A helical minibinder against a Sphingobium phosphatase

A binder for this site must accommodate two kinds of chemistry within a short distance: aromatic and sulfur-containing side chains that favor burial, and charged groups that are costly to strip of water. The target is the low molecular weight protein-tyrosine-phosphatase from Sphingobium, and the site consists mostly of loops.

The target sequence is: MLISSRDRILFVCRGNFCRSPMAEGSFRNEMRRKGLVANCDSAGTNTRIWGEEPDARAQWVAQRNFADISGQMSRSVCRSDFTRFTLILAMDRSNIADLQDIAPPEATARICLLLDVTPRLKGVEIRDPFGGTIDDFSKAWRLIEEGTQHLAREFGAAAGF

The starting minibinder is: MSKPMKLAESIQITINELYEIMKDDPEYRRKLNRLAKLFKRRLREVLARGGDEDDEDDIEYFNGIEENLLLLLRFYMKKKASQ

In silico complex, binder last:
Amino acid sequence: MLISSRDRILFVCRGNFCRSPMAEGSFRNEMRRKGLVANCDSAGTNTRIWGEEPDARAQWVAQRNFADISGQMSRSVCRSDFTRFTLILAMDRSNIADLQDIAPPEATARICLLLDVTPRLKGVEIRDPFGGTIDDFSKAWRLIEEGTQHLAREFGAAAGF
Amino acid sequence: MSKPMKLAESIQITINELYEIMKDDPEYRRKLNRLAKLFKRRLREVLARGGDEDDEDDIEYFNGIEENLLLLLRFYMKKKASQ
């Protein structure tokens, strides 16, 4: 996948409560470790309540991996996201289907799975851990981290780091 | 004044009223603070574009903020009624 240092990334799951907050936090963490500025955000395709902090279990898993996501605020994807961001990275194929339904005719953002950025894990989905256990959140984090680490490496290579 | 800016003024008034209503409940003050921050982030973007267009995406977004402010108030009133 072609990644430019100018890419602006939106991480998307259904609720913007569990997976996409972890993905945003993980990516910001990986970029910070490389001394790079992360131009990213997260949103949900069907966010029930806006302005909520991430799920406590997502926060706990992220914190154990040195990512503080407690300041994030849930929100729905809006039409302008499809032009303000250059790359929209979904957690699963149902997210992609919802994004395609929401996308306006003027959309310019590329839409794919987060793990499509990694050749080894292309096509792999990150399951919704909501309603599961802390182990489900940990499994989601590990897959998210695979994607965000590769993404940060691509940003570093594009920026000449 | 554009429709998004009229909505933004109404939203700010509502937020101010909710702060007074919820001032003694730290949980709901925190929830309100987060909605207010989300509102201010979008308003800043609207103003950066001049704030003079009736952009339907901005209108829909501000309507979403208003709906969530109302929802927060309903949850708060339920909590108060159970005390």
């Amino acid at each position: 996948m072609l990644i430019s240092s100018r890419d602006r990334i939106l991480f998307v799951c259904r609720g913007n409560f569990c997976r996409s907050p972890m993905a945003e936090g993980s990516f910001r963490n990986e970029m910070r470790r490389k001394g790079l500025v992360a131009n990213c955000d997260s949103a949900g395709t069907n966010t029930r309540i806006w302005g909520e902090e991430p799920d406590a279990r997502a926060q706990w898993v992220a914190q154990r991996n040195f990512a503080d996501i407690s300041g994030q605020m849930s929100r729905s994807v809006c039409r302008s996201d499809f032009t303000r961001f250059t790359l929209i990275l979904a957690m699963d194929r149902s997210n992609i289907a919802d994004l395609q339904d929401i996308a306006p005719p003027e959309a310019t953002a590329r839409i794919c799975l987060l793990l499509d950025v990694t050749p080894r894990l292309k096509g792999v989905e990150i399951r919704d851990p909501f309603g599961g256990t802390i182990d489900d959140f940990s499994k989601a984090w590990r897959l998210i981290e695979e994607g965000t680490q590769h993404l940060a490496r691509e940003f570093g290579a594009a920026a000449g780091f | 004044m554009s429709k998004p800016m009229k909505l933004a003024e109404s939203i700010q008034i509502t937020i101010n009223e909710l702060y007074e209503i919820m001032k003694d409940d730290p949980e709901y003050r925190r929830k309100l603070n987060r909605l207010a921050k989300l509102f201010k982030r979008r308003l800043r973007e609207v103003l950066a574009r001049g704030g003079d267009e009736d952009d339907e995406d901005d209108i829909e977004y501000f309507n979403g903020i208003e709906e969530n402010l109302l929802l927060l108030l309903r949850f708060y009133m339920k909590k108060k009624a159970s005390q």

All structures and binding effects here are computational predictions, with no experimental measurement behind them. Mutations always refer to the binder, which faces the target with its second and third helices. Each design is made from the running best, initially the starting sequence.

With p.Arg34Lys in helix 2 and p.Asp57Asn, p.Glu60Arg and p.Phe75Tyr in helix 3, the predicted hold on the target loosens. Originally, Arg34 hydrogen-bonds to the backbone of target Gly51, Asp57 bonds to target Arg79 and Ser80, Glu60 grazes Arg79, and Phe75 rests on target Ile49. The variant cannot be placed reliably, and no single mutation can be blamed.

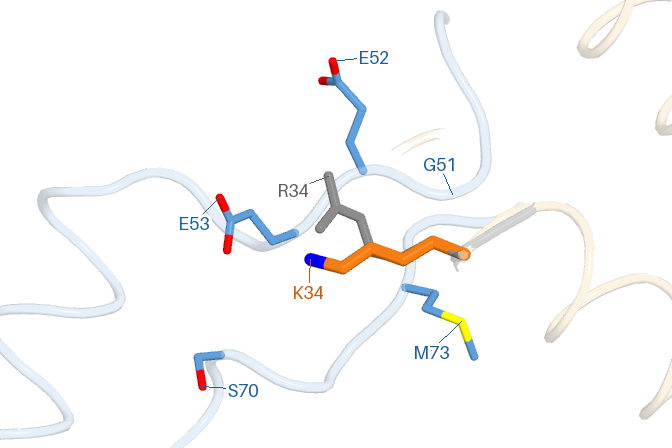
Mutation p.Arg34Lys, overlaid on the earlier pose near target Gly51, Glu53 and Met73, with the old side chain gray, the new orange and target residues blue. Throughout, dashed lines are the polar contacts of just the one model drawn; a bond that most other predictions lack is treated as absent in the text.

Between the running best and the p.Leu35Val variant, the better predicted binder is the running best. Leu35, in helix 2, lies against target Trp50. The shorter, β-branched valine may reach the indole less well and suit the helix less, although its placement is uncertain.

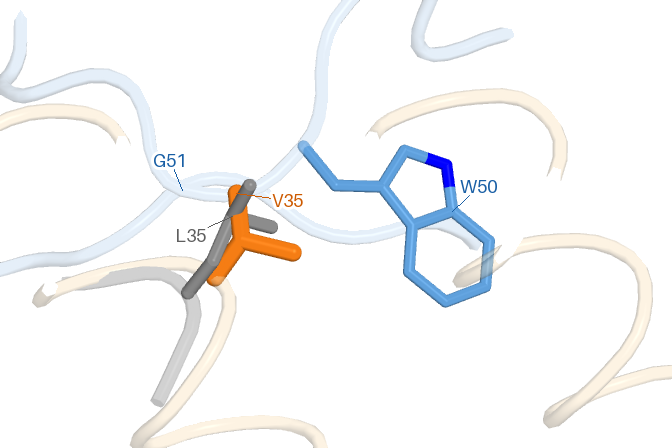
Mutation p.Leu35Val beside target Trp50 and Gly51.

The computed outcome of p.Arg41Glu in helix 2, with p.Asp57His, p.Gly64Ile and p.Phe75Leu in helix 3, is a loss of engagement. Binder Arg41 had paired with target Asp41 while lying near the like-charged target Arg75, and Gly64 had just reached Trp50. The contacts of Asp57 and Phe75 are also at stake, and without a dependable model the cause stays open.

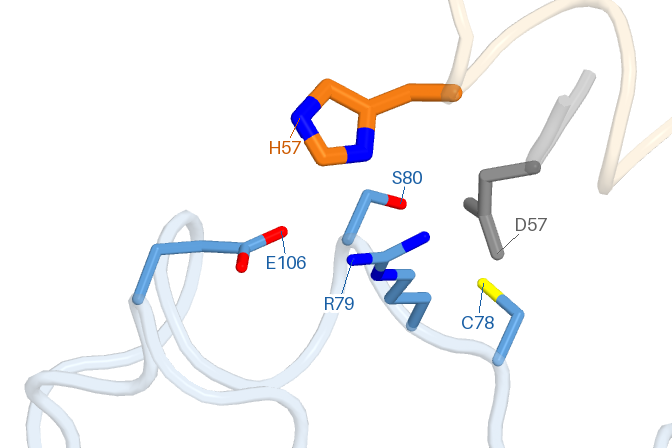
Mutation p.Asp57His near target Cys78, Arg79 and Ser80.

With p.Lys37Asn and p.Arg42Asn, both in helix 2, the modelled hold weakens. Lys37 had leaned on target Met73, and Arg42 had hydrogen-bonded to target Ser80. Asparagine may be too short for either role, but no clear binding arrangement emerges.

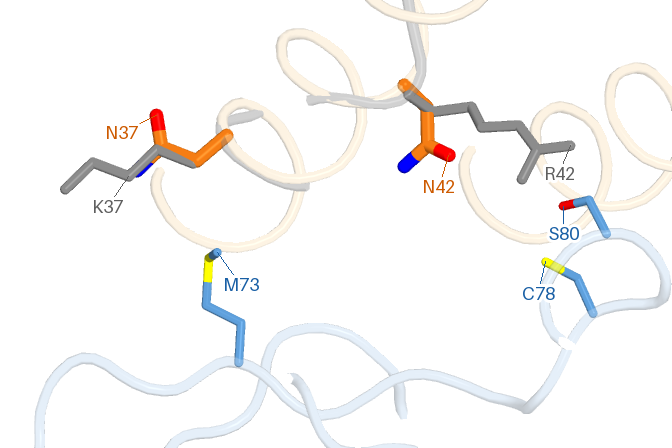
Mutations p.Arg42Asn and p.Lys37Asn on the earlier pose, with target Met73, Cys78 and Ser80.

Of the running best and the p.Asp57Gly variant, the variant is predicted to bind better, and it is carried forward. Glycine gives up the aspartate's hydrogen bonds to target Arg79 and Ser80, and binder Tyr61 leaves target Cys78. Binder Glu60, however, now lies against Cys78 and bonds to the Arg79 backbone. Removing the aspartate may let this neighbor settle in, so its hydrogen bonds were apparently replaceable.

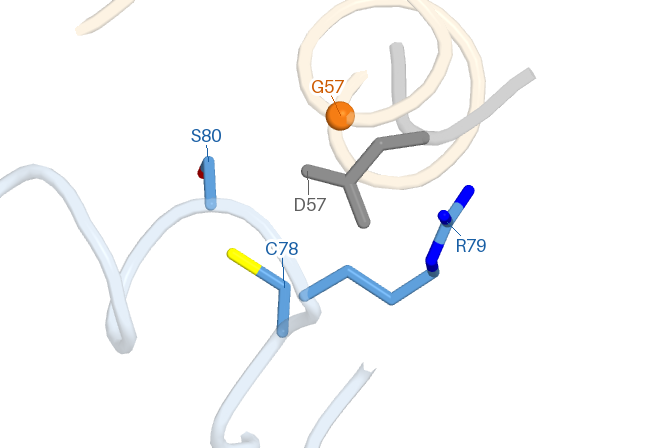
Mutation p.Asp57Gly beside target Cys78, Arg79 and Ser80.

For p.Leu38Ile in helix 2 with p.Glu60Met, the predicted outcome is a large loss. Leu38 had nestled against target Trp50, Met73 and Arg75, a fit that isoleucine's different branching could spoil. Methionine cannot reproduce a carboxylate's bond to the Arg79 backbone. Either could matter, as the complex is left ill-defined.

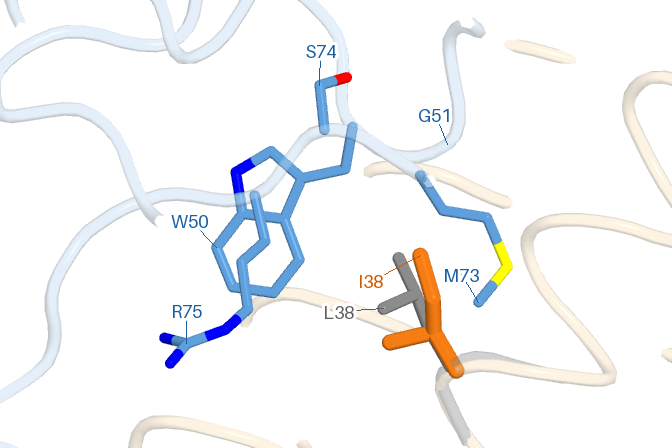
Mutation p.Leu38Ile on the earlier pose, near target Trp50, Met73 and Arg75.

With p.Lys37Trp, p.Arg41Gln and, in helix 3, p.Asn68Trp, the computed hold loosens sharply. Asn68 had both touched target Trp50 and hydrogen-bonded to its backbone, a dual role that a bulky indole is unlikely to fill. The Lys37 contact with Met73 and the Arg41 salt bridge are disturbed too, and no trustworthy structure separates these effects.

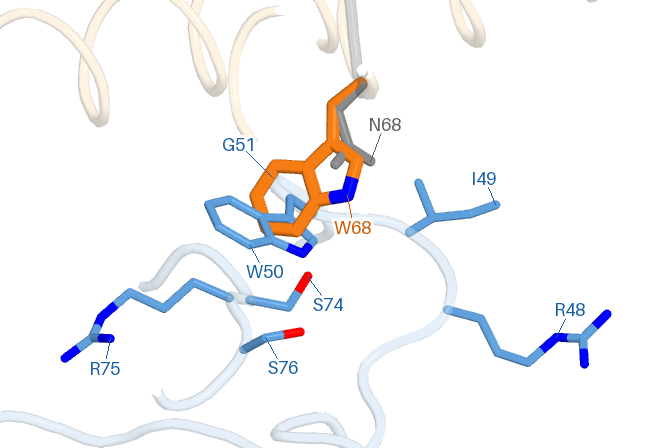
Mutation p.Asn68Trp on the earlier pose, near target Ile49, Trp50 and Gly51.

Between the running best and the variant with p.Arg34Trp and p.Arg42Phe, the better predicted binder is the variant, which takes its place. Trp34 forgoes the hydrogen bond to target Gly51 but spreads over Gly51, Met73, Ser74 and Arg75. Phe42 trades a bond to target Ser80, and an unfavorable proximity to target Arg84, for contact with Cys78.

The binder also shifts. Its Glu45 gains a bond to Ser80 and its Arg41 meets Arg84, while its Lys31, Leu35 and Lys37 lose their contacts with target Glu52, Trp50 and Met73, respectively. Aromatic rings plausibly suit these sulfur-containing patches, though neither mutation earns the credit alone.

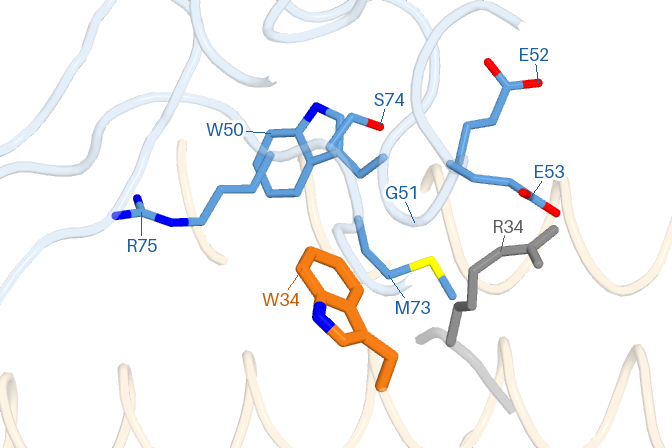
Mutation p.Arg34Trp among target Gly51, Met73, Ser74 and Arg75.

The modelled outcome of p.Arg49Glu, in helix 2, is a steep decline in engagement. Binder Arg49 had lain against target Arg79 despite their shared charge. Glutamate forms a salt bridge there instead, while binder Arg41 slips off target Arg84. These contacts do not readily explain the result, which shows that an added ion pair need not help.

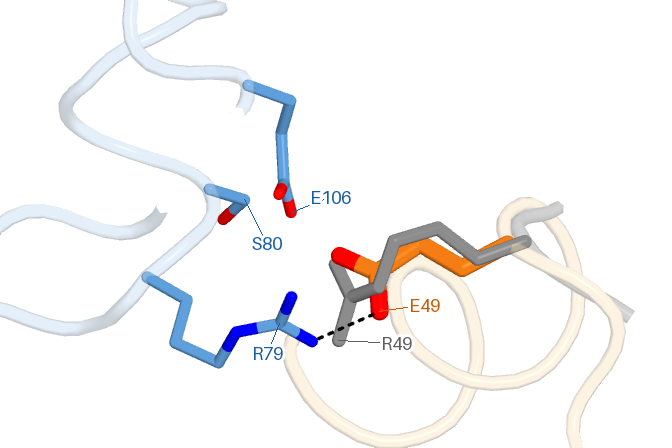
Mutation p.Arg49Glu near target Arg79, Ser80 and Glu106.

With p.Arg30Asp and p.Glu45Met in helix 2 and p.Tyr61Leu in helix 3, the predicted hold is much weaker. Arg30 had only brushed target Met73, but Glu45 had bonded to Ser80 and paired with Arg84. Tyr61 had stretched across target Trp50, Ser76, Val77 and Cys78, hydrogen-bonding to the Ser76 backbone. Neither methionine nor leucine offers such polar groups, a possible reason why the variant finds no definite position.

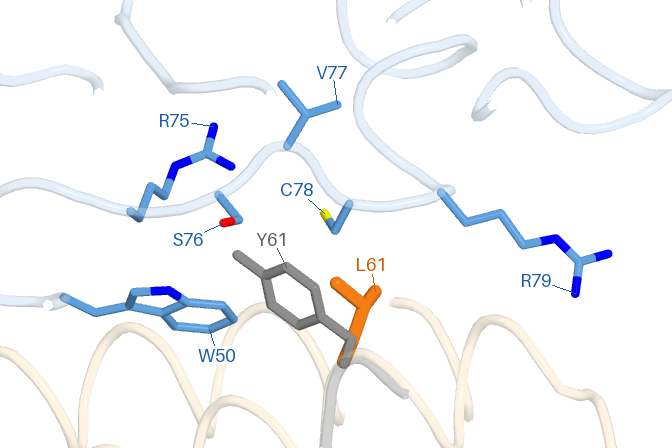
Mutation p.Tyr61Leu on the earlier pose, near target Trp50, Ser76, Val77 and Cys78.

Against a variant combining p.Leu35Val, p.Phe42Tyr, p.Arg49Asp and p.Tyr61Trp, the running best is by far the better predicted binder. Leu35 scarcely reaches target Trp50 at this stage, but the larger side chains at 42 and 61 could crowd Cys78, and an acid again replaces the arginine beside target Arg79. The model is too uncertain to distinguish these causes.

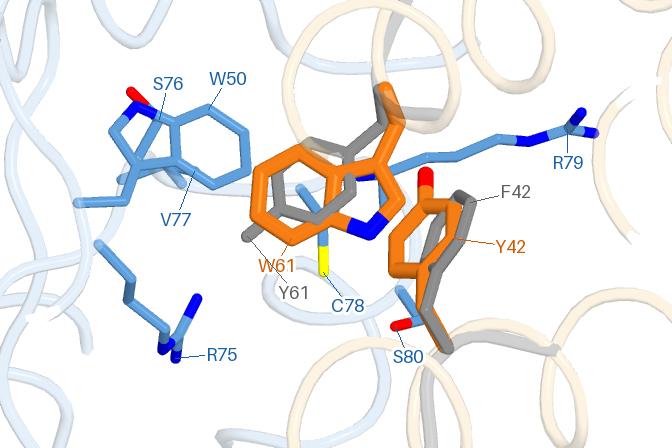
Mutations p.Tyr61Trp and p.Phe42Tyr on the earlier pose, near target Trp50, Ser76 and Cys78.

The computed outcome of p.Glu45Lys is a severe loss of engagement. Glutamate had accepted a hydrogen bond from target Ser80 and offset the charge of target Arg84. Lysine can do neither, which probably accounts for the decline, though its own contacts cannot be established.

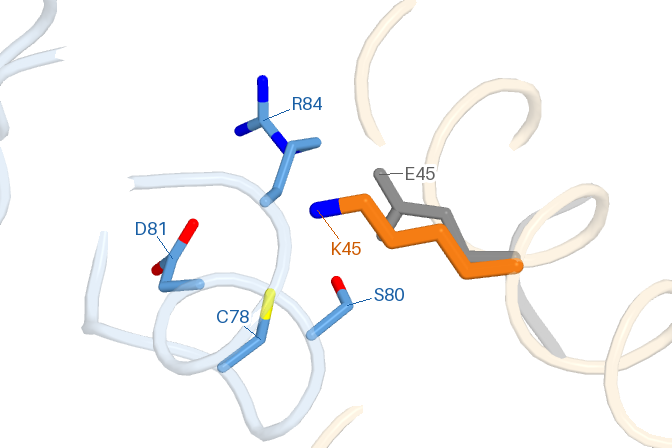
Mutation p.Glu45Lys on the earlier pose, near target Ser80, Asp81 and Arg84.

With p.Asp58Tyr, in helix 3, the predicted hold slackens greatly. Asp58 had formed a salt bridge with target Arg79, and the neutral, bulky replacement yields no convincing complex. This lone mutation suggests that Arg79 benefits from an acid at this particular position.

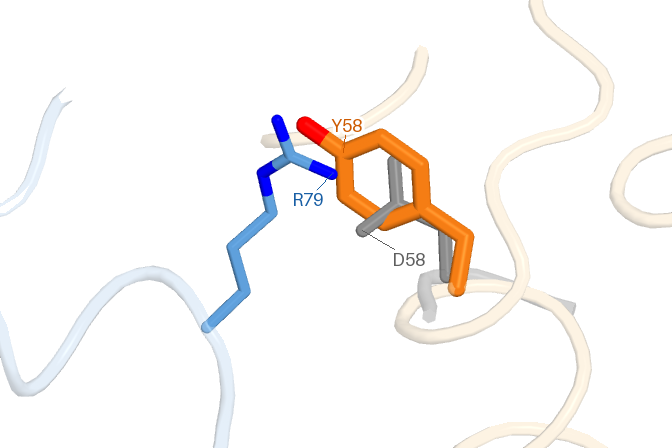
Mutation p.Asp58Tyr beside target Arg79.

Of the running best and the variant with p.Arg41Glu, p.Gly57Ile and p.Arg74Ala, the variant is expected to bind better and is kept. Glu41 has no lasting target contact, but it removes a positive charge near target Arg75 and Arg84. Ile57 reaches target Arg79, which glycine did not, while binder position 74, in helix 3, stays clear of the target. Reduced repulsion and added packing may both contribute, although p.Arg41Glu also appeared in an earlier, weaker combination.

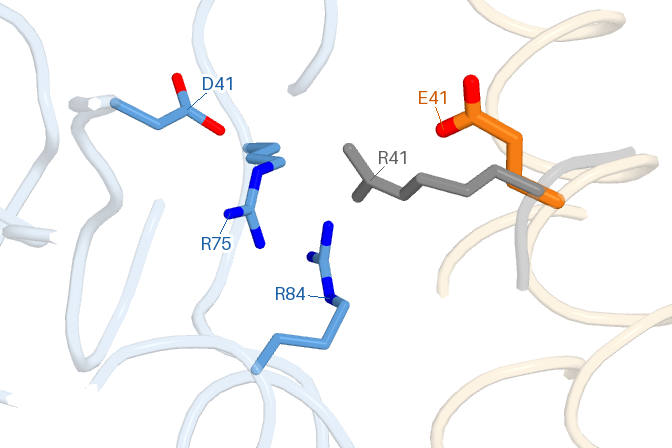
Mutation p.Arg41Glu near target Asp41, Arg75 and Arg84.

For p.Ile65Leu with p.Phe75Leu, both in helix 3, the predicted outcome is a large loss. Ile65 had rested on target Trp50 and Phe75 on target Ile49. Both positions remain hydrophobic, so shape may be responsible, but the variant's placement is unresolved.

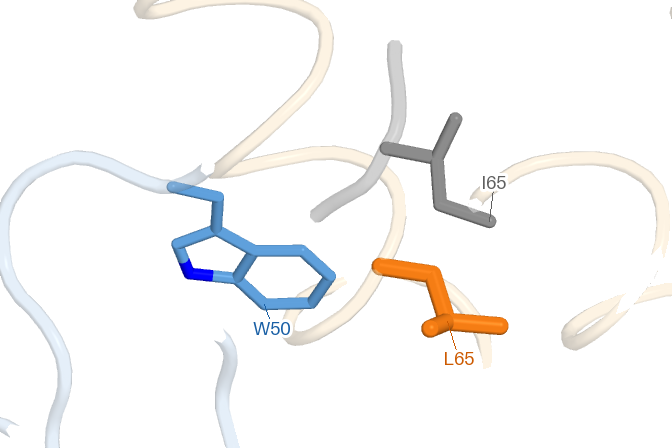
Mutation p.Ile65Leu on the earlier pose, beside target Trp50.

With p.Ile57Glu and p.Tyr61Phe, the modelled hold loosens substantially. A charged group replaces the hydrocarbon lying against target Arg79, and position 61 loses the hydroxyl available to bond with the target Ser76 backbone. No reliable geometry shows which matters more.

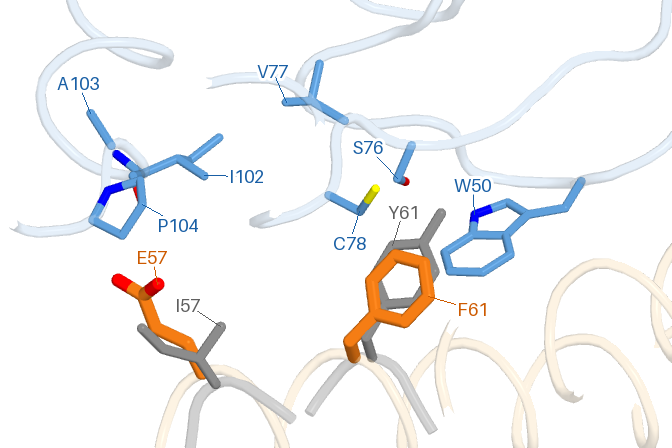
Mutations p.Tyr61Phe and p.Ile57Glu, with target Trp50, Ser76, Cys78 and Pro104.

Between the running best and a helix 3 variant with p.Asn63Lys, p.Glu66Met, p.Leu71Ile and p.Phe75Leu, the better predicted binder is the variant, which is adopted. Positions 63 and 66 make no persistent target contact before or after, Ile71 newly skims target Arg48, and Leu75 gives up target Ile49. Binder Trp34 gains a hydrogen bond to the target Ser74 backbone, while Glu45 loses its salt bridge to Arg84. The benefit may be indirect, since these contacts explain little. The acceptance of Leu75 here also casts suspicion on p.Ile65Leu in the earlier pair.

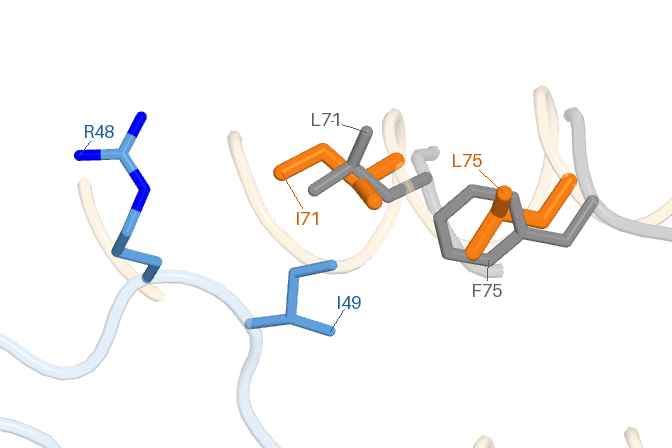
Mutations p.Leu71Ile and p.Phe75Leu near target Arg48 and Ile49.

This design is the best overall, with a confidently modelled interface and far better predicted binding than the start.

Its sequence is: MSKPMKLAESIQITINELYEIMKDDPEYRRKLNWLAKLFKEFLREVLARGGDEDDEIDIEYFKGIMENLLILLALYMKKKASQ

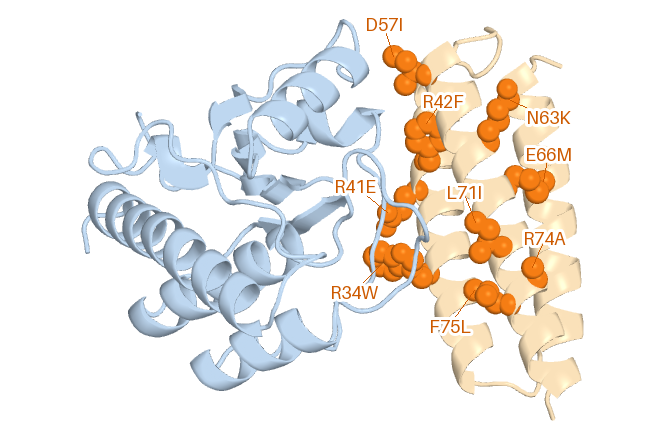
The final complex, with the target pale blue, the binder pale orange and side chains that differ from the start as orange spheres.

The predictions favor surrounding target Trp50 with closely fitting side chains: binder Leu35, Leu38, Tyr61 and Ile65, with Asn68 bonding to its backbone. They also favor the aromatic pair of Trp34, over target Gly51, Met73 and Arg75, and Phe42, on Cys78. Around target Arg79, the preferred arrangement has an acid at binder position 58, arginine at 49 and isoleucine at 57, where glycine also improves on aspartate. Binder Glu45 bonds to target Ser80, while salt bridges from binder Lys31 to target Glu52 and from the loop residue Asp55 to Arg79 are present but untested.

Single mutations argue against valine at binder position 35, lysine at 45, glutamate at 49 and tyrosine at 58. Replacing Leu38, Tyr61, Ile65 or Asn68 also looks unfavorable, though that evidence comes only from combinations, whereas the contact with target Ile49 appears dispensable. Overall, the models favor well-fitted hydrophobic packing supported by acids at particular positions, and charge pairing alone is a poor guide.